Student: The target is a Uma2 family endonuclease from Sedimentibacter: MSEIQDKKHITINEFYKIDFEDGFIYELIDGIVCMSKPNIEHQRISGKIIRKFGDYFDNTECEPLQEIEVKLKEDILVPDISVICDDSNFSEQRYNGAPTIVLEILSPSTTHTDLFTKLYKYEVSGVNEYWIISPKGRTVTIHNFKERTVTVYDETETAKSEIFDGLELKLTDIF

The starting minibinder is: MEYKVEVEEVDEEVKEIPVKSDLDNEEYEAVLVPFDPDEDDPEDFIGDDPDAVLVPLRLLTADGEYRPYALILKKKKV

Predicted starting complex, target first:
Amino acid sequence: MSEIQDKKHITINEFYKIDFEDGFIYELIDGIVCMSKPNIEHQRISGKIIRKFGDYFDNTECEPLQEIEVKLKEDILVPDISVICDDSNFSEQRYNGAPTIVLEILSPSTTHTDLFTKLYKYEVSGVNEYWIISPKGRTVTIHNFKERTVTVYDETETAKSEIFDGLELKLTDIF
Amino acid sequence: MEYKVEVEEVDEEVKEIPVKSDLDNEEYEAVLVPFDPDEDDPEDFIGDDPDAVLVPLRLLTADGEYRPYALILKKKKV
Repeated sequence: MSEIQDKKHITINEFYKIDFEDGFIYELIDGIVCMSKPNIEHQRISGKIIRKFGDYFDNTECEPLQEIEVKLKEDILVPDISVICDDSNFSEQRYNGAPTIVLEILSPSTTHTDLFTKLYKYEVSGVNEYWIISPKGRTVTIHNFKERTVTVYDETETAKSEIFDGLELKLTDIF
Repeated sequence: MEYKVEVEEVDEEVKEIPVKSDLDNEEYEAVLVPFDPDEDDPEDFIGDDPDAVLVPLRLLTADGEYRPYALILKKKKV
């Protein structure tokens, strides 16, 4: 059991008022501020994926974006990659609502408790697909929340979206 | 060929495990355990094993509720 009881619970409005230190990513999850800093391997993988997604979504109504703030009810999350297909939900600083695809790349600092919490929050918010990239395991897991299925791909395979025909990641290209 | 991963520690209350994979059950071991976010630390299930992968799931149980489970995948040692 962690020392969760020592952490201060704050509101979104209080979160927006904090003068955060540069160079880190900050999320607000169930009133708790979570800080992270992606390592080089994480950034390398993210860069390869965004290039593939960018090529696919070019000249479409959807766009893949890296590390944008996503407001889900009283939470602020920062997915590694978000595919946004409805630009009417942007405010000046963030996207207000569920992206069509959310993709997270695990790092050594990612707690598995955060992973379960994010799975729940993305599902109930209306995300269609949630992609979990495991550099350690060299796997990709895709949750299809609409069909309520989960597909696991190992490093020899090509991960495929079920909602965007032809959106694929050949895993030997990213691991 | 499409495999459903064989799970060694199936909770009797789970109605189905909707996981798709081409992973061969002769190459992978799979263990399904209920996850309690207030009590469990997923690192205790996989430790330092470099070949272990935790797949987070929300599975339908007999009481009609979706509950968190961890699917632990490990490559079998040769």

Tutor: All the structures and outcomes here come from computation, with no affinity measured.

Student: What happens with E43M + L57A in the binder?

Tutor: E43 grazes target H112, and L57 rests against target V150. The mutant is far less likely to bind, by the model, so the start remains the running best. No reliable pose emerges. Shortening leucine may leave a hydrophobic gap, but the two changes cannot be separated.

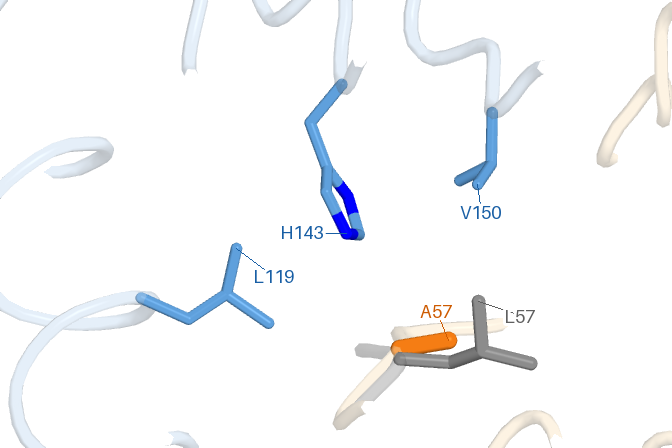
L57A near target L119, H143 and V150, with the old side chain gray, the new one orange and target residues blue. Throughout, dashed lines are the polar contacts of just the one model drawn; a bond that most other predictions lack is treated as absent in the text.

Student: What about E2P + V7L?

Tutor: Neither old residue has a lasting target contact. Predicted affinity is higher, and this becomes the running best. P2 packs against target Y153 and E157, while L7 lies against target R148 and V150 and makes a backbone hydrogen bond with R148. The pose shifts: binder P18 and K20 release the backbone of target V150, and binder Y3 pairs with target V152. The N-terminal segment takes over the target's strand edge, plausibly helped by the new nonpolar contacts.

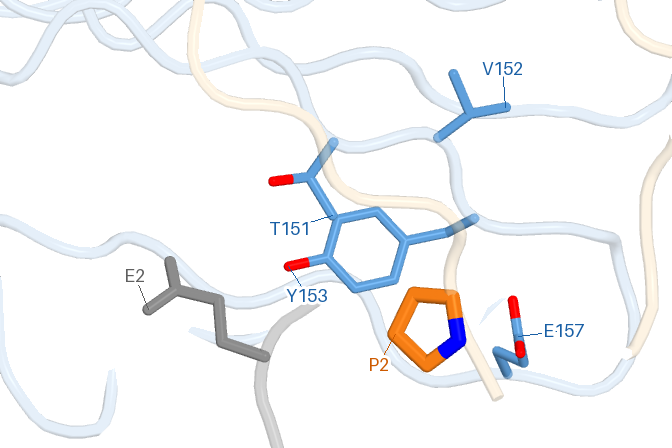
E2P near target T151, V152, Y153 and E157, with the old binder overlaid on the new pose.

Student: And Y3F + L7N?

Tutor: Y3 and L7 bond through their backbones to target V152 and R148, respectively, and L7 also packs on R148 and V150. The pair is predicted to weaken binding. Both backbone bonds survive, but the smaller, polar asparagine loses leucine's packing. That is a likely cause, though Y3F may contribute.

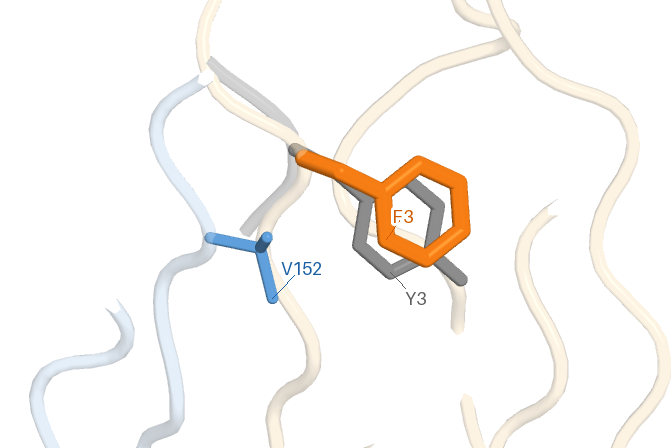
Y3F beside target V152.

Student: What does L7D do alone?

Tutor: It replaces that same leucine against target R148 and V150, and is expected to reduce affinity. D7 holds no steady contact, even with an arginine available. The pose shifts, binder P2 loses its packing, and binder P18 and K20 return to target V150. This suggests that leucine helps anchor the N-terminal segment.

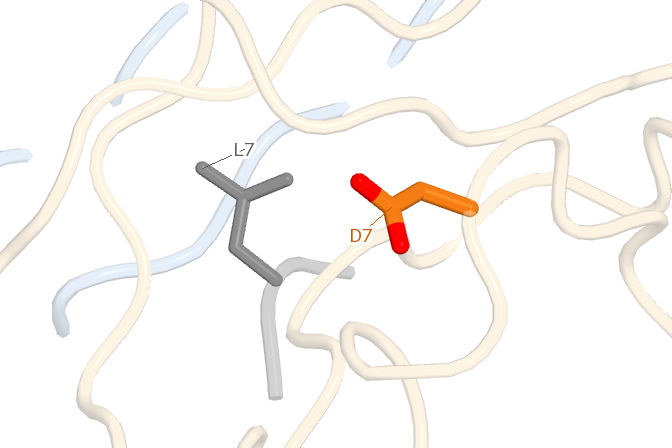
L7D, with the old binder overlaid on the new pose and no target residue near enough to draw.

Student: How does V5L fare?

Tutor: V5 pairs its backbone with target V150. The predicted effect is positive, so V5L joins the running best. L5 keeps that bond, and binder D11 gains a salt bridge with target R148. Leucine may settle the segment differently, but its own contacts do not explain the gain.

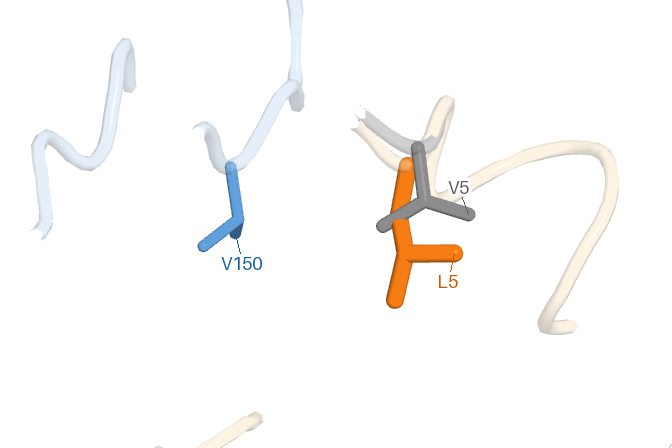
V5L beside target V150.

Student: What about E8Q + F35H?

Tutor: E8 only brushes target R148, while F35 packs against target F116. Predicted affinity is about the same, and the running best stands. Q8 remains peripheral, and H35 contacts both F116 and target H112. Histidine's flat ring can apparently stand in for phenylalanine's.

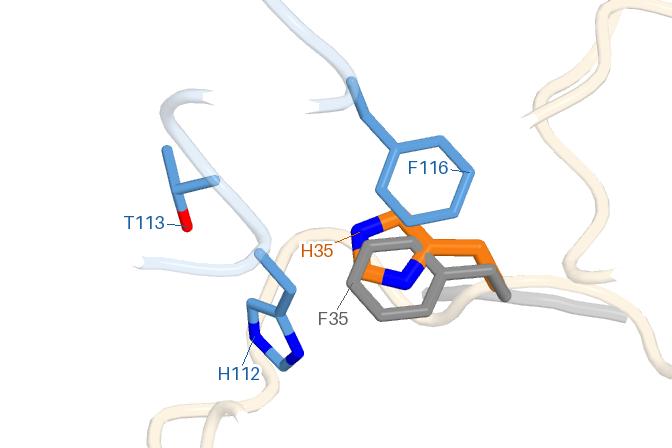
F35H with target H112, T113 and F116.

Student: And F35L + L57V?

Tutor: F35 sits against target F116, and L57 against target V150. This mutant is less likely to bind, by the model. L35 still reaches F116, but V57 only skims its neighbors. Despite small gains elsewhere, binder D11 loses its salt bridge and binder L54 and P56 lose some packing. Valine may be too short, although neither change is isolated.

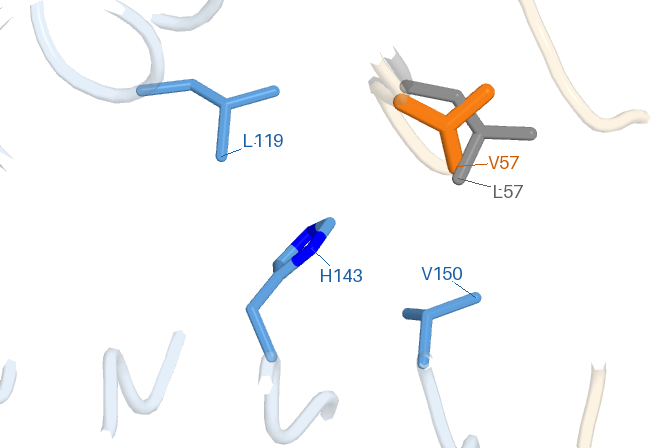
L57V with target L119, H143 and V150.

Student: What comes of V55I?

Tutor: V55 lightly touches target T141, H143, V150 and V152. The predicted effect is roughly neutral, so the change is not kept. The longer isoleucine packs on V152, but binder P56 loses contact with target L115 and I132, along with its hydrogen bond to H143. Gains and losses may cancel.

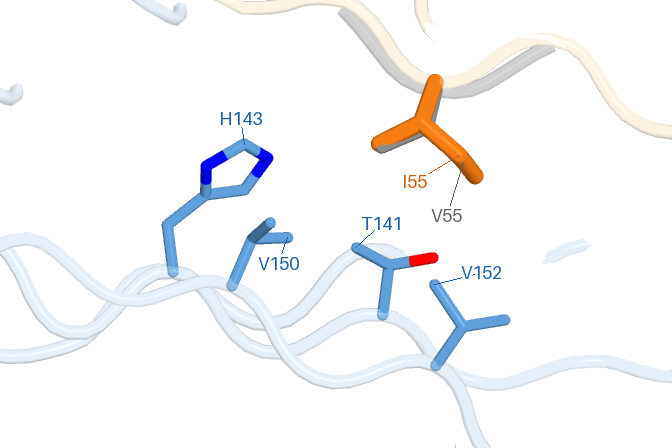
V55I with target T141, H143, V150 and V152.

Student: And I17D + D22V + V55I?

Tutor: I17 and D22 have no stable target contacts, and V55 has those same light ones. The combination is expected to enhance affinity greatly, and all three changes enter the running best. I55 packs on target T141 and V152, and binder P56 keeps its contacts. D17 and V22 still hold nothing on the target. Since V55I alone is neutral, the loop changes seem to matter, separately or together with it, but the contacts do not show how.

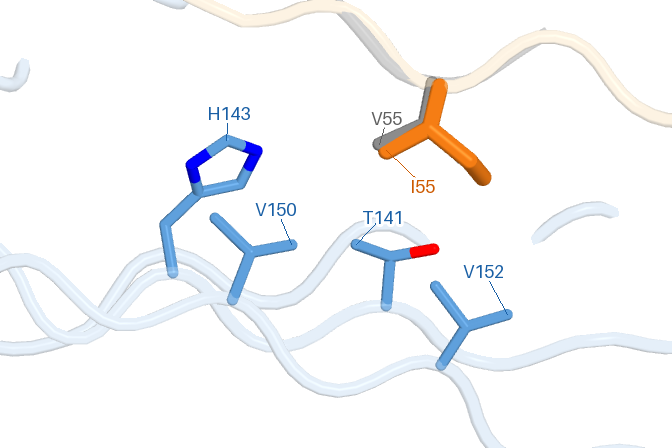
V55I among target T141, H143, V150 and V152.

Student: What does I55T + P56V do?

Tutor: I55 rests on target T141 and V152. P56 nestles among target L115, F116, L119 and I132, and its backbone hydrogen-bonds to H143. Predicted affinity is much lower. T55 scarcely reaches T141, while V56 contacts target H112, L115 and F116 but loses L119, I132 and the hydrogen bond. Binder F35 and L54 also leave F116. A more polar side chain and the loss of proline's ring probably spoil the fit to this hydrophobic patch.

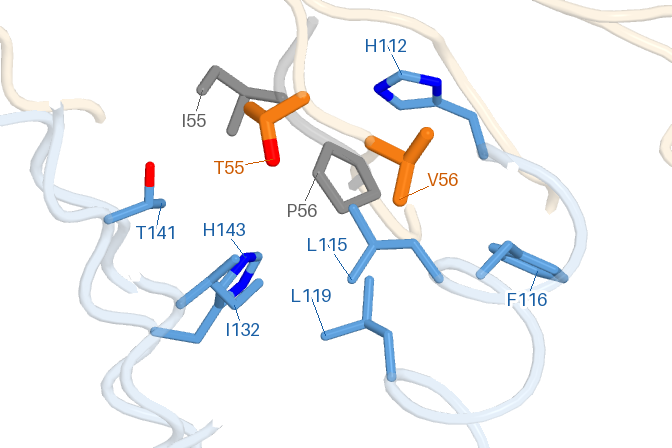
I55T + P56V with target H112, L115, F116, L119, I132, T141 and H143.

Student: How about Y3K + L7K + Y28G?

Tutor: Y3 pairs with target V152, L7 holds target R148 and V150, and Y28 hydrogen-bonds to target D154. These changes are predicted to weaken binding sharply, and no dependable pose remains. Lysine could be repelled by R148, and glycine could destabilize the binder's strand, but the blame cannot be assigned.

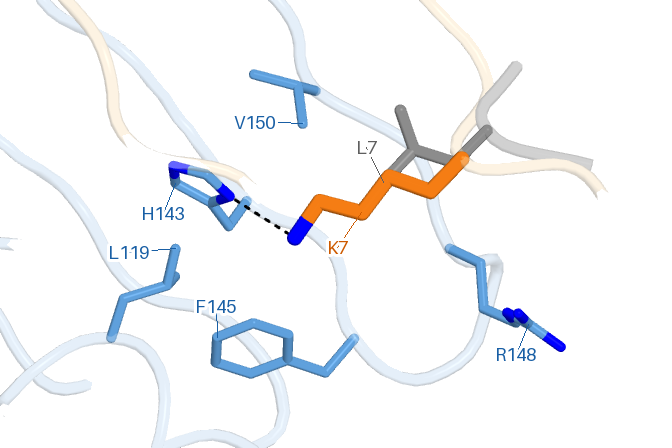
L7K near target L119, H143, F145, R148 and V150.

Student: And P37Q + Y66D + K75H?

Tutor: P37 grazes target T113, Y66 grazes target R148, and K75 forms a salt bridge with target D154. The predicted effect is strongly negative. Q37 and D66 make only glancing contacts, and H75 has no lasting one. The bridge between binder R58 and target E123 also disappears. Losing these charge pairs may explain the drop, as histidine is mostly uncharged.

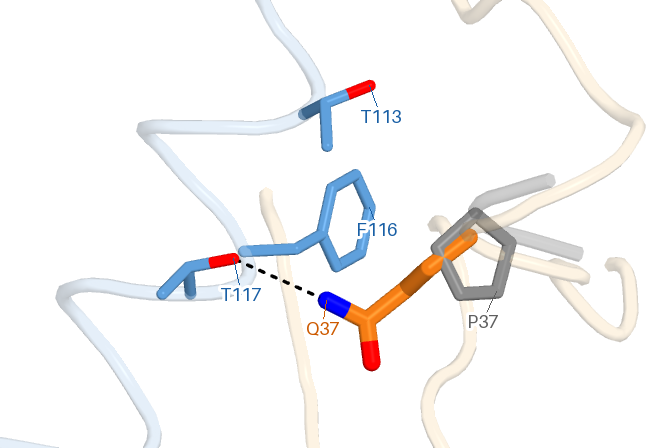
P37Q with target T113, F116 and T117.

Student: What happens with L57R?

Tutor: L57 packs against target V150. Arginine here is expected to reduce affinity severely, and the model finds no convincing pose. This change stands alone, so the position itself is sensitive. A long, charged side chain probably cannot be buried beside target V150 and L119.

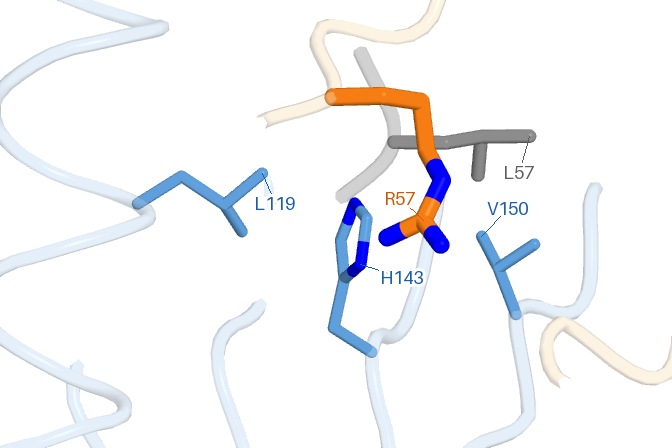
L57R near target L119, H143 and V150.

Student: What about D11F + P56F?

Tutor: D11 has the salt bridge with target R148, and P56 occupies the patch around target L115, F116, L119 and I132. The model makes this mutant much less likely to bind. F11 finds no steady partner, and F56 packs only on target H112 and L115, without the bond to H143. As with valine, the replacement seems unable to sit where proline does, though the lost bridge may also count.

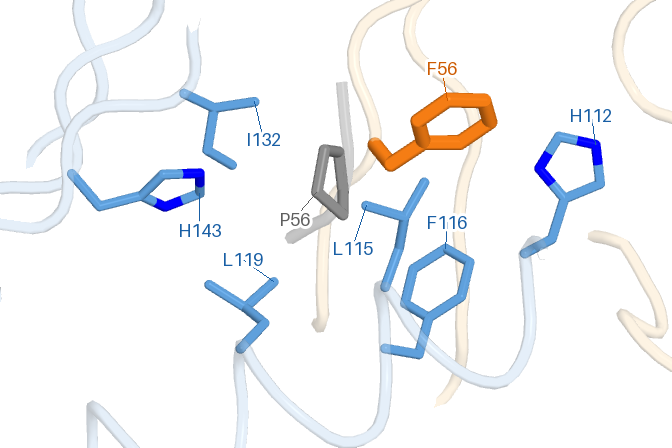
P56F with target H112, L115, F116, L119, I132 and H143.

Student: And I55F?

Tutor: I55 lies against target T141 and V152. Predicted affinity is far lower, with no trustworthy pose. Valine and isoleucine both fit here, so the aromatic ring is probably too bulky.

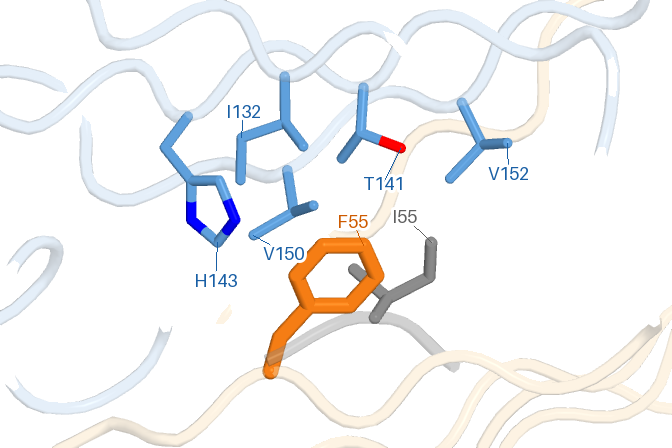
I55F near target I132, T141, H143, V150 and V152.

Student: Which design is best overall?

Tutor: The one carrying E2P + V5L + V7L + I17D + D22V + V55I. Its predicted affinity is far higher than the start's, and its modelled interface is confident: MPYKLELEEVDEEVKEDPVKSVLDNEEYEAVLVPFDPDEDDPEDFIGDDPDAVLIPLRLLTADGEYRPYALILKKKKV

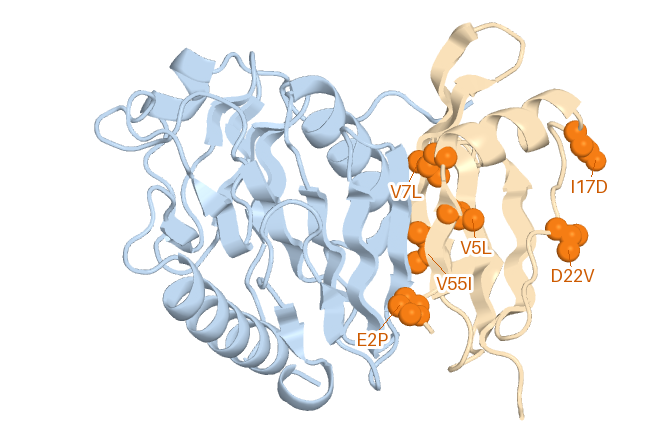
The final complex, with the target pale blue, the binder pale orange and side chains that differ from the start as orange spheres.

Student: What does this target want from a binder?

Tutor: The predictions favor backbone pairing of binder positions 3, 5 and 7 with target V152, V150 and R148, with proline at 2 and leucines at 5 and 7. They also favor a closely fitted hydrophobic center: isoleucine at 55 against target T141 and V152, proline at 56 among L115, F116, L119 and I132, and leucine at 57 against V150. Binder position 35 accepts phenylalanine or, apparently, histidine beside target F116.

Around that center, the best design pairs binder D11 with target R148, binder R58 with target E123, and binder K75 with target D154. The predictions argue against polar or charged side chains at 7, charge at 57 and aromatic bulk at 55. Mutants that shorten L57, replace P56 or lose those salt bridges also fare worse, though each carries other changes too.